User: The target is a bacterial thiol reductase thioredoxin.

Target sequence: MFQDFDPHRPEPARESVDAMKGPAVLEFGANWCPICQGAQPLIKAALDKHPEIEHIKVEDGKGKPLGRSYKVKLWPTLIFLKDGQEVARLVRPDNGGAIAKALAEL

Starting minibinder sequence: SEYYRRMNPEEFRREVRENLEAYRDILEILRGKVRRARSRREARRLKREFYDFLEEKFRHDYEELYYGAGRSRRKRELVREFRREGERIIRRVF

Computed backbone of the complex, before any changes:
């Protein structure tokens, strides 16, 4: 169905994310979030057109430091990374054009 | 946690306001979805879903801010403001 956040996958350390090379997108959210559920088809459709861009789904919540280090307040939040450096973010994306534009600029 | 404990009171105030603004944004999303709902049953289901989500997120955020405030009088005042305003926003779901 929709893409799940994996509760058994530990989130990457911030240092590991900062050291990444190439284009990537972090997606912060949770499976029980209705806004995240609604956004999944939109996010999937956009990212399917860019198989070269790594898509990392990170469950956020209580006791999870990565989302806090990016100051994530709302879900879903997409963080667009170039060589581990945040170059853009989208909070609660509701149109595919904005996602496509951000992906093209990676 | 530690993230909030290391903040001075002005930084902490900004975090409180940003969290509250996030709740207002979620409420506005719900209002849009309710306006587009095709039935009263769908509208009630949307309100229940968003209420449950907001309540859980608010409870989590409150716990983090509460412990992050520690013994700071200024931060504790901000946590009380956060609780009052957050509860007010959540009550507007229904």
């Amino acid at each position: 169905m929709f893409q799940d956040f994996d509760p058994h996958r530990p989130e990457p350390a911030r240092e590991s994310v900062d050291a990444m090379k190439g284009p990537a997108v972090l997606e912060f959210g949770a499976n029980w979030c209705p806004i995240c559920q609604g956004a999944q088809p939109l996010i999937k459709a956009a990212l399917d057109k860019h198989p070269e861009i790594e898509h990392i789904k990170v469950e956020d919540g209580k006791g999870k430091p990565l989302g806090r280090s990016y100051k994530v307040k709302l879900w879903p939040t997409l963080i667009f990374l170039k060589d581990g450096q945040e170059v853009a973010r989208l909070v609660r994306p509701d149109n595919g054009g904005a996602i496509a534009k951000a992906l093209a600029e990676l | 946690s530690e993230y909030y404990r290391r903040m001075n009171p002005e930084e902490f105030r900004r975090e409180v306001r940003e969290n509250l603004e996030a709740y207002r944004d979620i409420l506005e999303i719900l209002r849009g979805k309710v306006r587009r709902a095709r039935s009263r049953r769908e509208a009630r289901r949307l309100k229940r879903e968003f209420y449950d989500f907001l309540e859980e997120k608010f409870r989590h955020d409150y716990e983090e801010l509460y412990y992050g405030a520690g013994r700071s009088r200024r931060k504790r005042e901000l946590v009380r403001e956060f609780r009052r305003e957050g509860e007010r926003i959540i009550r507007r779901v229904f």

All structures here are computed, so every effect on binding is a prediction rather than a measurement.

What does the replacement E56R do in the binder's third helix?

Advisor: This mutant far outperforms the starting design in silico and becomes the best design so far. Binder Arg56 rests against target Trp32, as the glutamate did, but a positive side chain may suit that aromatic ring better. Elsewhere, binder Glu18 gains a salt bridge to target Lys73, and binder Arg59 no longer sits near the similarly charged target Lys62, although binder Ile26 loses touch with target Ile35.

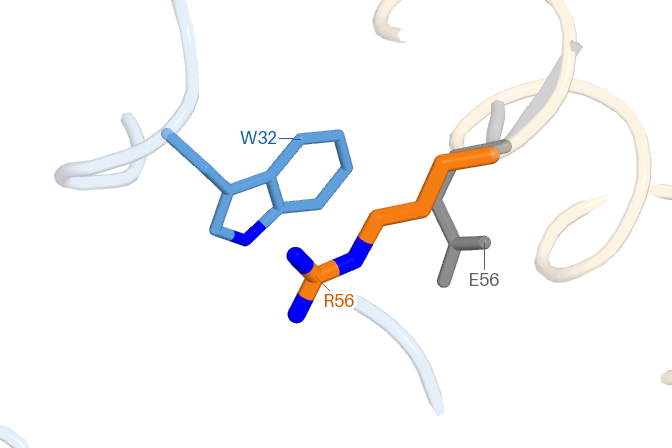
E56R beside target Trp32, with the old side chain in gray, the new one in orange and the target in blue. Here and below, any dashes link polar atoms that lie close in one sampled model; only those that persist from model to model count as bonds in the text.

User: With Arg56 in place, what about E15Y in the second helix?

Advisor: It scores far below the best design so far. Binder Glu15 forms a salt bridge with target Lys73, which neutral tyrosine cannot do. The mutant has no reliable modeled placement on the target, so the importance of that charge pair is an inference.

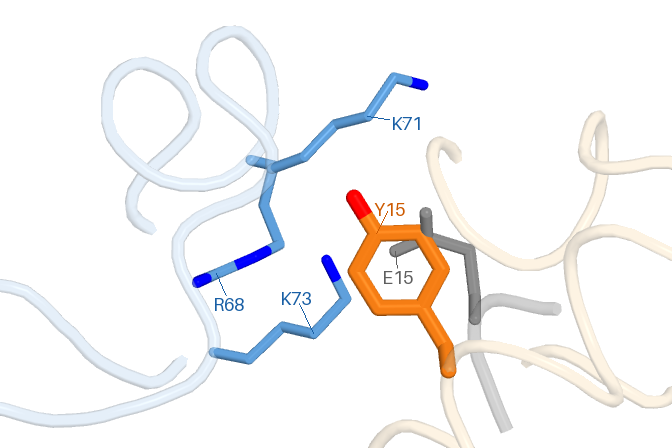
E15Y with target Arg68, Lys71 and Lys73.

User: How does Y3K fare in the first helix?

Advisor: The mutant is predicted to bind much worse. Binder Tyr3 lies against target Arg68 and Ser69 and hydrogen bonds to the Arg68 backbone. With lysine, the binding arrangement becomes uncertain. Trading a broad ring for a positive charge beside an arginine is a plausible cause.

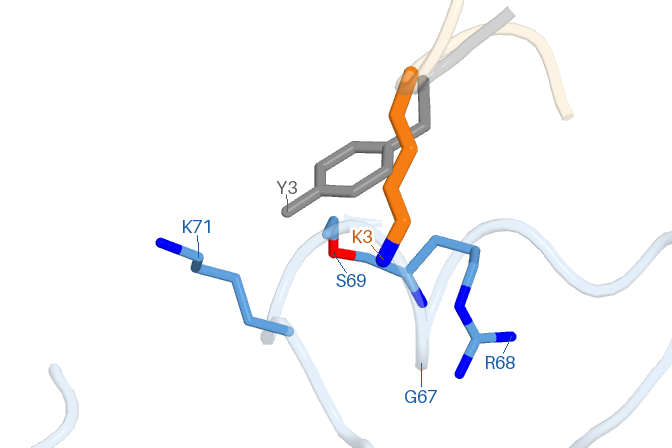
Y3K laid onto the earlier design's pose, near target Gly67, Arg68, Ser69 and Lys71.

User: What happens with I29N in the second helix?

Advisor: It ranks lower than the best design so far. Binder Ile29 touches target Ile35 and Arg92, while asparagine keeps only Arg92. A polar amide is probably a poor partner for the hydrophobic Ile35.

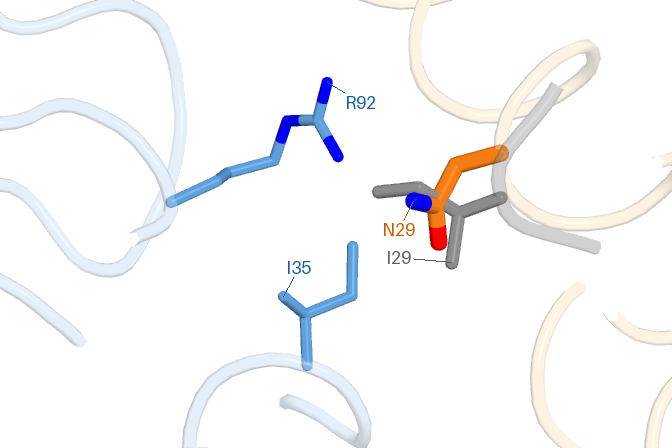
I29N with target Ile35 and Arg92.

User: And E64D, in the third helix?

Advisor: This one scores above the best design so far and takes its place. Like the glutamate, binder Asp64 touches target Lys62 and hydrogen bonds to the backbone of target Gly63. The shorter acid might hold that arrangement with less loss of flexibility, but the contacts themselves do not explain the gain.

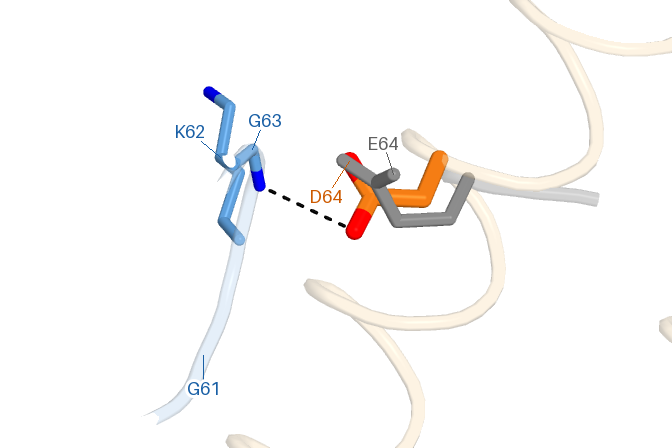
E64D beside target Gly61, Lys62 and Gly63.

User: Carrying Arg56 and Asp64 forward, what does F53Y do in the same helix?

Advisor: It underperforms by a wide margin in silico. Binder Phe53 nestles among target Trp32, Cys33, Pro34 and Trp75, and tyrosine touches the same residues. The added hydroxyl may be hard to accommodate in this largely nonpolar site. The salt bridge from binder Glu18 to target Lys73 also disappears.

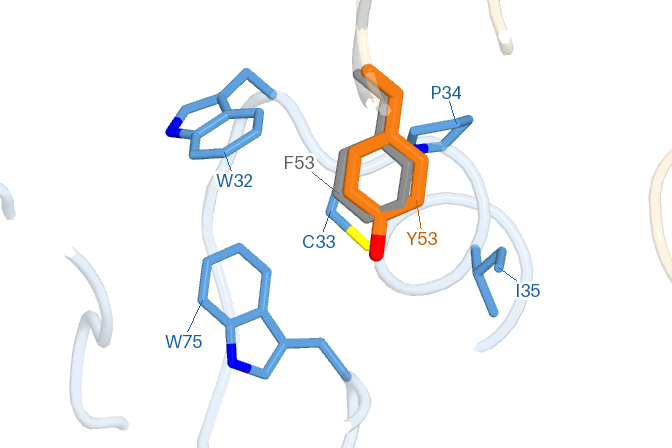
F53Y among target Trp32, Cys33, Pro34, Ile35 and Trp75.

User: What if position 64 changes again, with D64W?

Advisor: Predicted binding is worse than with aspartate. Binder Trp64 spreads over target Gly63, Lys64, Pro65 and Arg68 and hydrogen bonds to the backbone of target Gly61. It gives up the Lys62 contact and the Gly63 hydrogen bond, however. A small acid appears to suit this lysine-bearing loop better than a large ring, even one that reaches more residues.

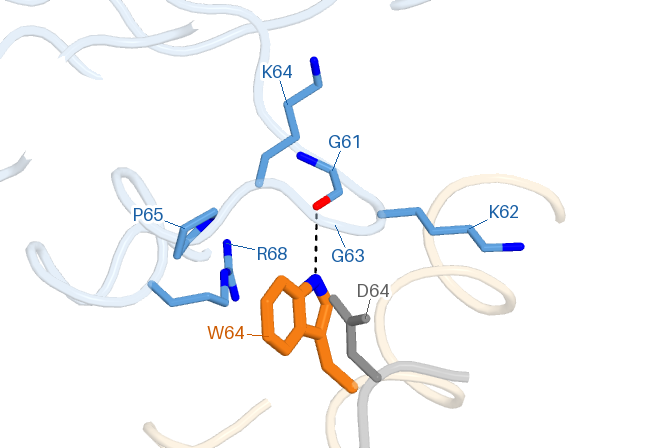
D64W along target Gly61 through Pro65, with Arg68.

User: How does I26L compare, in the second helix?

Advisor: It ranks lower. Either side chain at binder position 26 meets target Leu74, but the surroundings shift. Binder Leu30 reaches target Ile35 and binder Asp64 pairs with target Arg68, while binder Tyr3 loses its hydrogen bond to the Arg68 backbone and binder Ala22 leaves target Lys73. Leucine's different branching may alter how the helix sits.

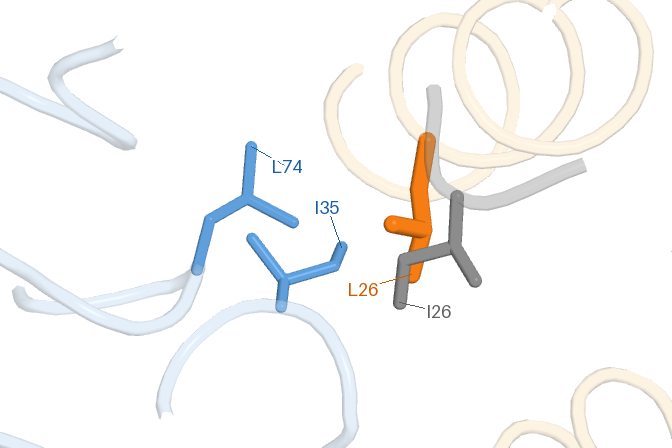
I26L with target Ile35 and Leu74.

User: What about A22I, one turn earlier?

Advisor: That mutant scores far below the best design so far. Binder Ile22 touches target Lys73 and Leu74 just as alanine does. Yet binder Asn19 loses Lys73, binder Tyr4 loses target Arg68, and binder Tyr3 loses its backbone hydrogen bond there. The extra bulk probably nudges neighboring parts of the binder away.

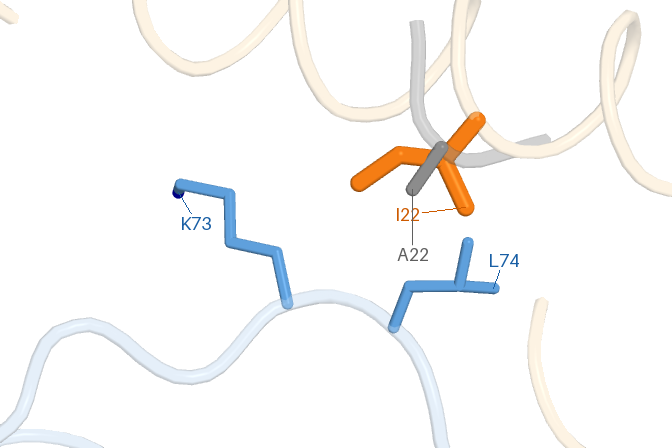
A22I against target Lys73 and Leu74.

User: What is the prediction for F53I?

Advisor: Much worse binding than with phenylalanine. The modeling finds no dependable way to seat this mutant. Isoleucine is hydrophobic, but it lacks the flat ring that binder Phe53 sets against target Trp32, Cys33, Pro34 and Trp75. Together with the tyrosine result, this suggests that the site needs both the ring's shape and its nonpolar edge.

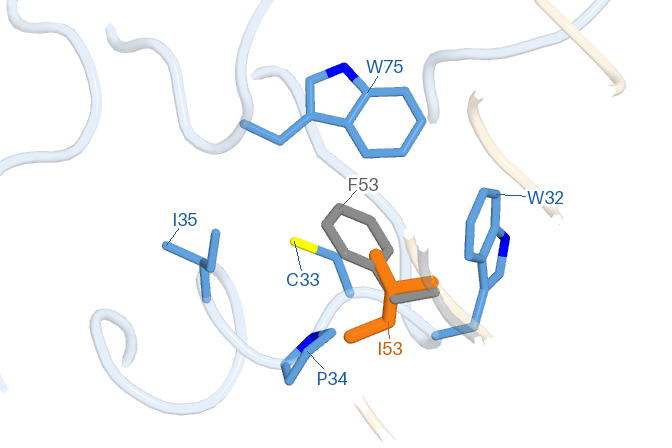
F53I laid onto the earlier design's pose, among target Trp32, Cys33, Pro34, Ile35 and Trp75.

User: And D25K together with F53I?

Advisor: The pair ranks far lower than the best design so far. Binder Asp25 touches target Leu74 before its charge is reversed, and the mutant's position on the target is again unresolved. Removing binder Phe53 causes a large drop on its own, so this says little about Lys25 except that it offers no rescue.

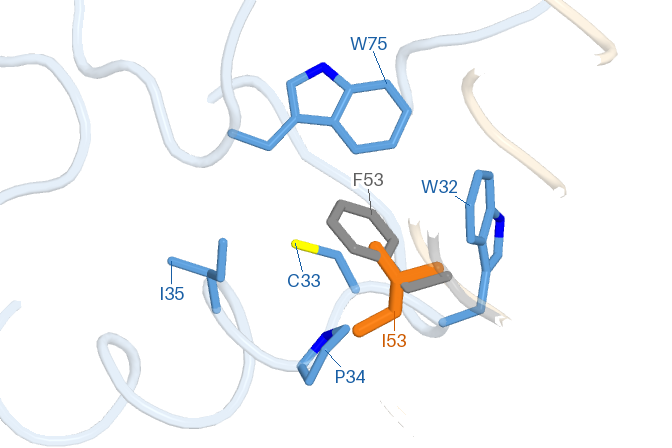
The F53I replacement of the pair, laid onto the earlier design's pose near target Trp32, Pro34 and Trp75.

User: How do F50M and D64Q do together in the third helix?

Advisor: In silico, they heavily underperform the best design so far. Binder Phe50 covers target Pro34 and Ile35, while binder Asp64 engages target Lys62 and Gly63. The replacements remove a ring and a negative charge, and no trustworthy complex emerges. Either or both could be responsible.

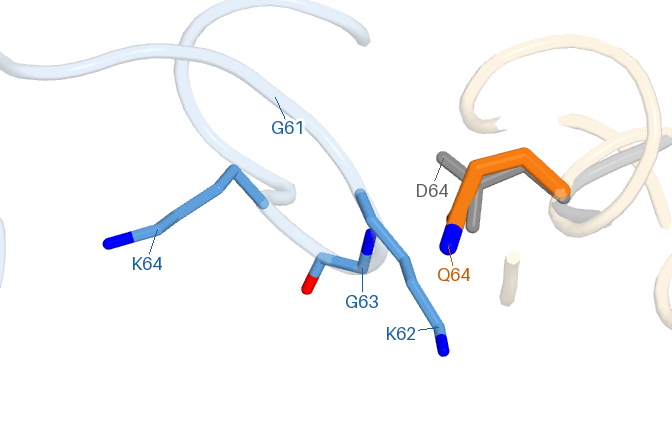
The D64Q replacement of the pair, laid onto the earlier design's pose beside target Gly61 through Lys64.

User: What does D64Y do by itself?

Advisor: It scores far below the aspartate version. Binder Tyr64 still touches target Lys62 but lacks the hydrogen bond to the target Gly63 backbone. Binder Tyr3 and Tyr4 also lose interactions with target Arg68. Both aromatic replacements at position 64 drop the Gly63 bond and the negative charge, which suggests that these features matter.

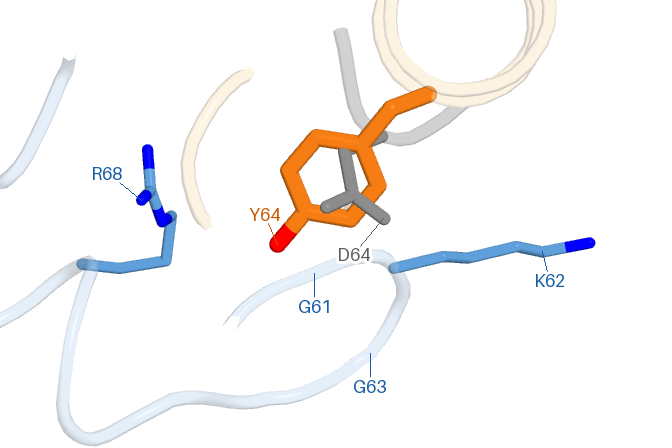
D64Y with target Gly61, Lys62, Gly63 and Arg68.

User: What about its neighbor, with E63D?

Advisor: It ranks about level with the best design so far, which keeps Glu63. Binder Asp63 preserves both the contact and the salt bridge with target Lys62. The flexible lysine can presumably reach an acid of either length.

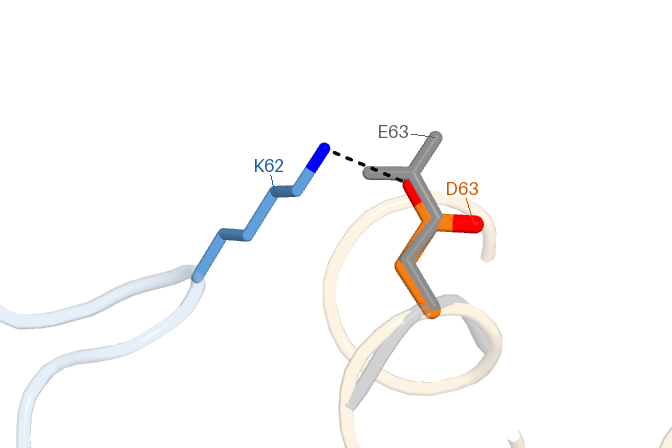
E63D beside target Lys62.

User: How does E15W fare?

Advisor: This mutant is predicted to bind far worse. In the best design so far, binder Glu15 forms salt bridges with target Lys71 and Lys73. Tryptophan lies against both lysines and target Arg68, but cannot balance their charge. As with tyrosine here, aromatic surface seems a poor substitute for an acid.

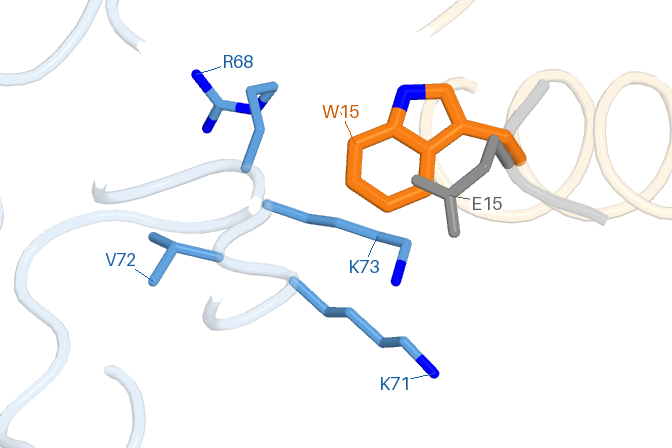
E15W near target Arg68, Lys71, Val72 and Lys73.

User: And F50T?

Advisor: Its score falls far below that of the best design so far, and where it would sit on the target is unclear. Threonine is smaller and more polar than binder Phe50, so it probably cannot provide the same hydrophobic cover for target Pro34 and Ile35.

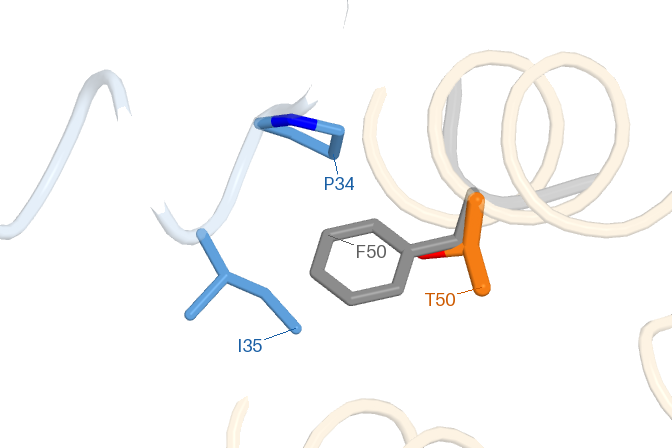
F50T laid onto the earlier design's pose, beside target Pro34 and Ile35.

User: What happens with K33L in the second helix plus H60D in the third?

Advisor: The mutant outperforms the best design so far in silico, and both replacements are kept. Binder Asp60 retains histidine's contact with target Lys62 and adds a salt bridge to it. Binder position 33 makes no lasting contact with the target as either lysine or leucine. Binder Ile26 regains target Ile35, while binder Ala22 and Asp25 lose target Leu74. The new charge pair is an appealing explanation, but neither replacement appears alone, so the credit cannot be assigned.

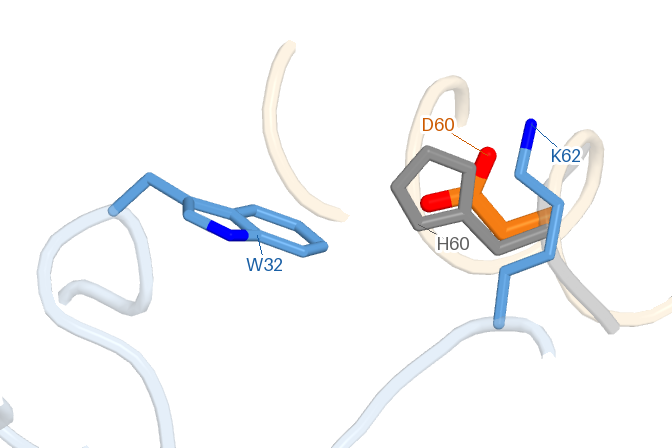
The H60D replacement of the pair, with target Trp32 and Lys62.

User: With Leu33 and Asp60 added, what does I29T do?

Advisor: It ranks lower. Binder Thr29 makes a hydrogen bond to target Arg92 but loses target Ile35, as does binder Ile26. Binder Glu18 also loses its salt bridge to target Lys73. Asparagine at position 29 likewise gives up Ile35, so hydrophobic contact here looks more valuable than a polar bond.

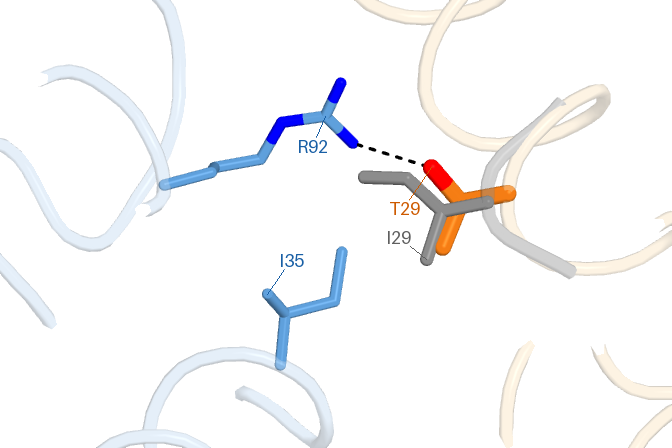
I29T with target Ile35 and Arg92.

User: What about L46I in the third helix?

Advisor: Predicted binding is essentially unchanged, and Leu46 stays. Neither side chain at binder position 46 touches the target consistently, which fits a neutral result for such a conservative swap.

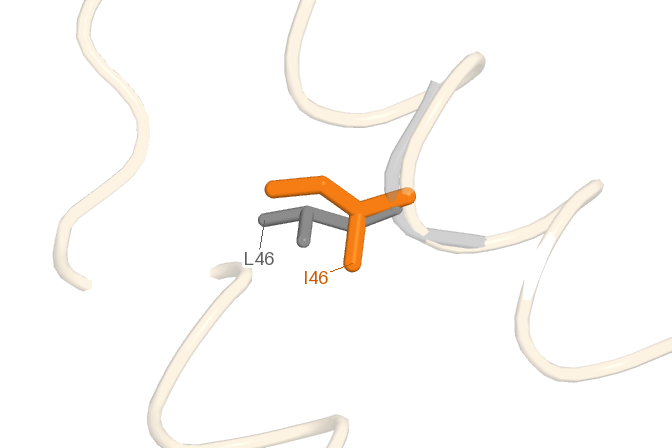
L46I, with no target residue close enough to be drawn.

User: Which design is best overall, and what does this target want from a binder?

Advisor: The best carries K33L, E56R, H60D and E64D. It ranks far higher than the starting design, and its interface is modeled with confidence.

Final sequence: SEYYRRMNPEEFRREVRENLEAYRDILEILRGLVRRARSRREARRLKREFYDFLERKFRDDYEDLYYGAGRSRRKRELVREFRREGERIIRRVF

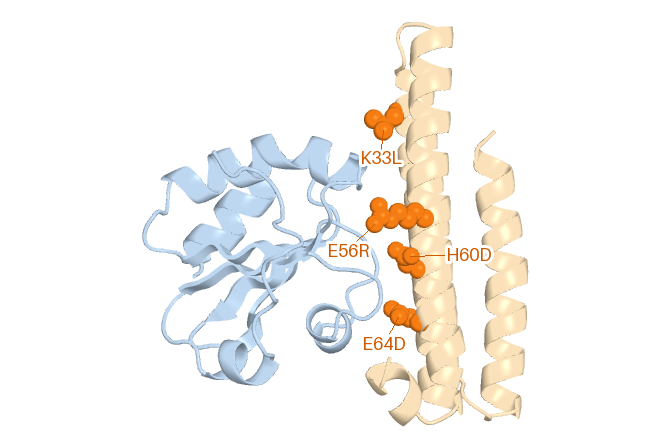
The whole final complex, with the target in pale blue, the binder in pale orange and the side chains that differ from the start as orange spheres.

The predictions favor a closely fitted hydrophobic center. Binder Phe53 sits among target Trp32, Cys33, Pro34 and Trp75, and binder Phe50 covers target Pro34 and Ile35. Isoleucines at binder positions 26 and 29 extend that cover over target Ile35 and Leu74. A small alanine suits binder position 22, and arginine is preferred to glutamate at binder position 56, beside target Trp32.

Around that center, the predictions favor acids facing the target's lysines. Binder Glu15 pairs with target Lys71 and Lys73, and binder Glu18 also pairs with Lys73. Binder Asp60, Glu63 and Asp64 gather around target Lys62. Either acid serves at position 63, while aspartate is preferred at 64, where it bonds to the target Gly63 backbone. Binder Tyr3 adds a ring and a backbone hydrogen bond at target Arg68.

On the binder, the predictions argue against aromatic rings at 15 or 64, lysine at 3, extra bulk at 22, leucine at 26, small polar residues at 29 or 50, and either adding a hydroxyl to the ring at 53 or taking that ring away.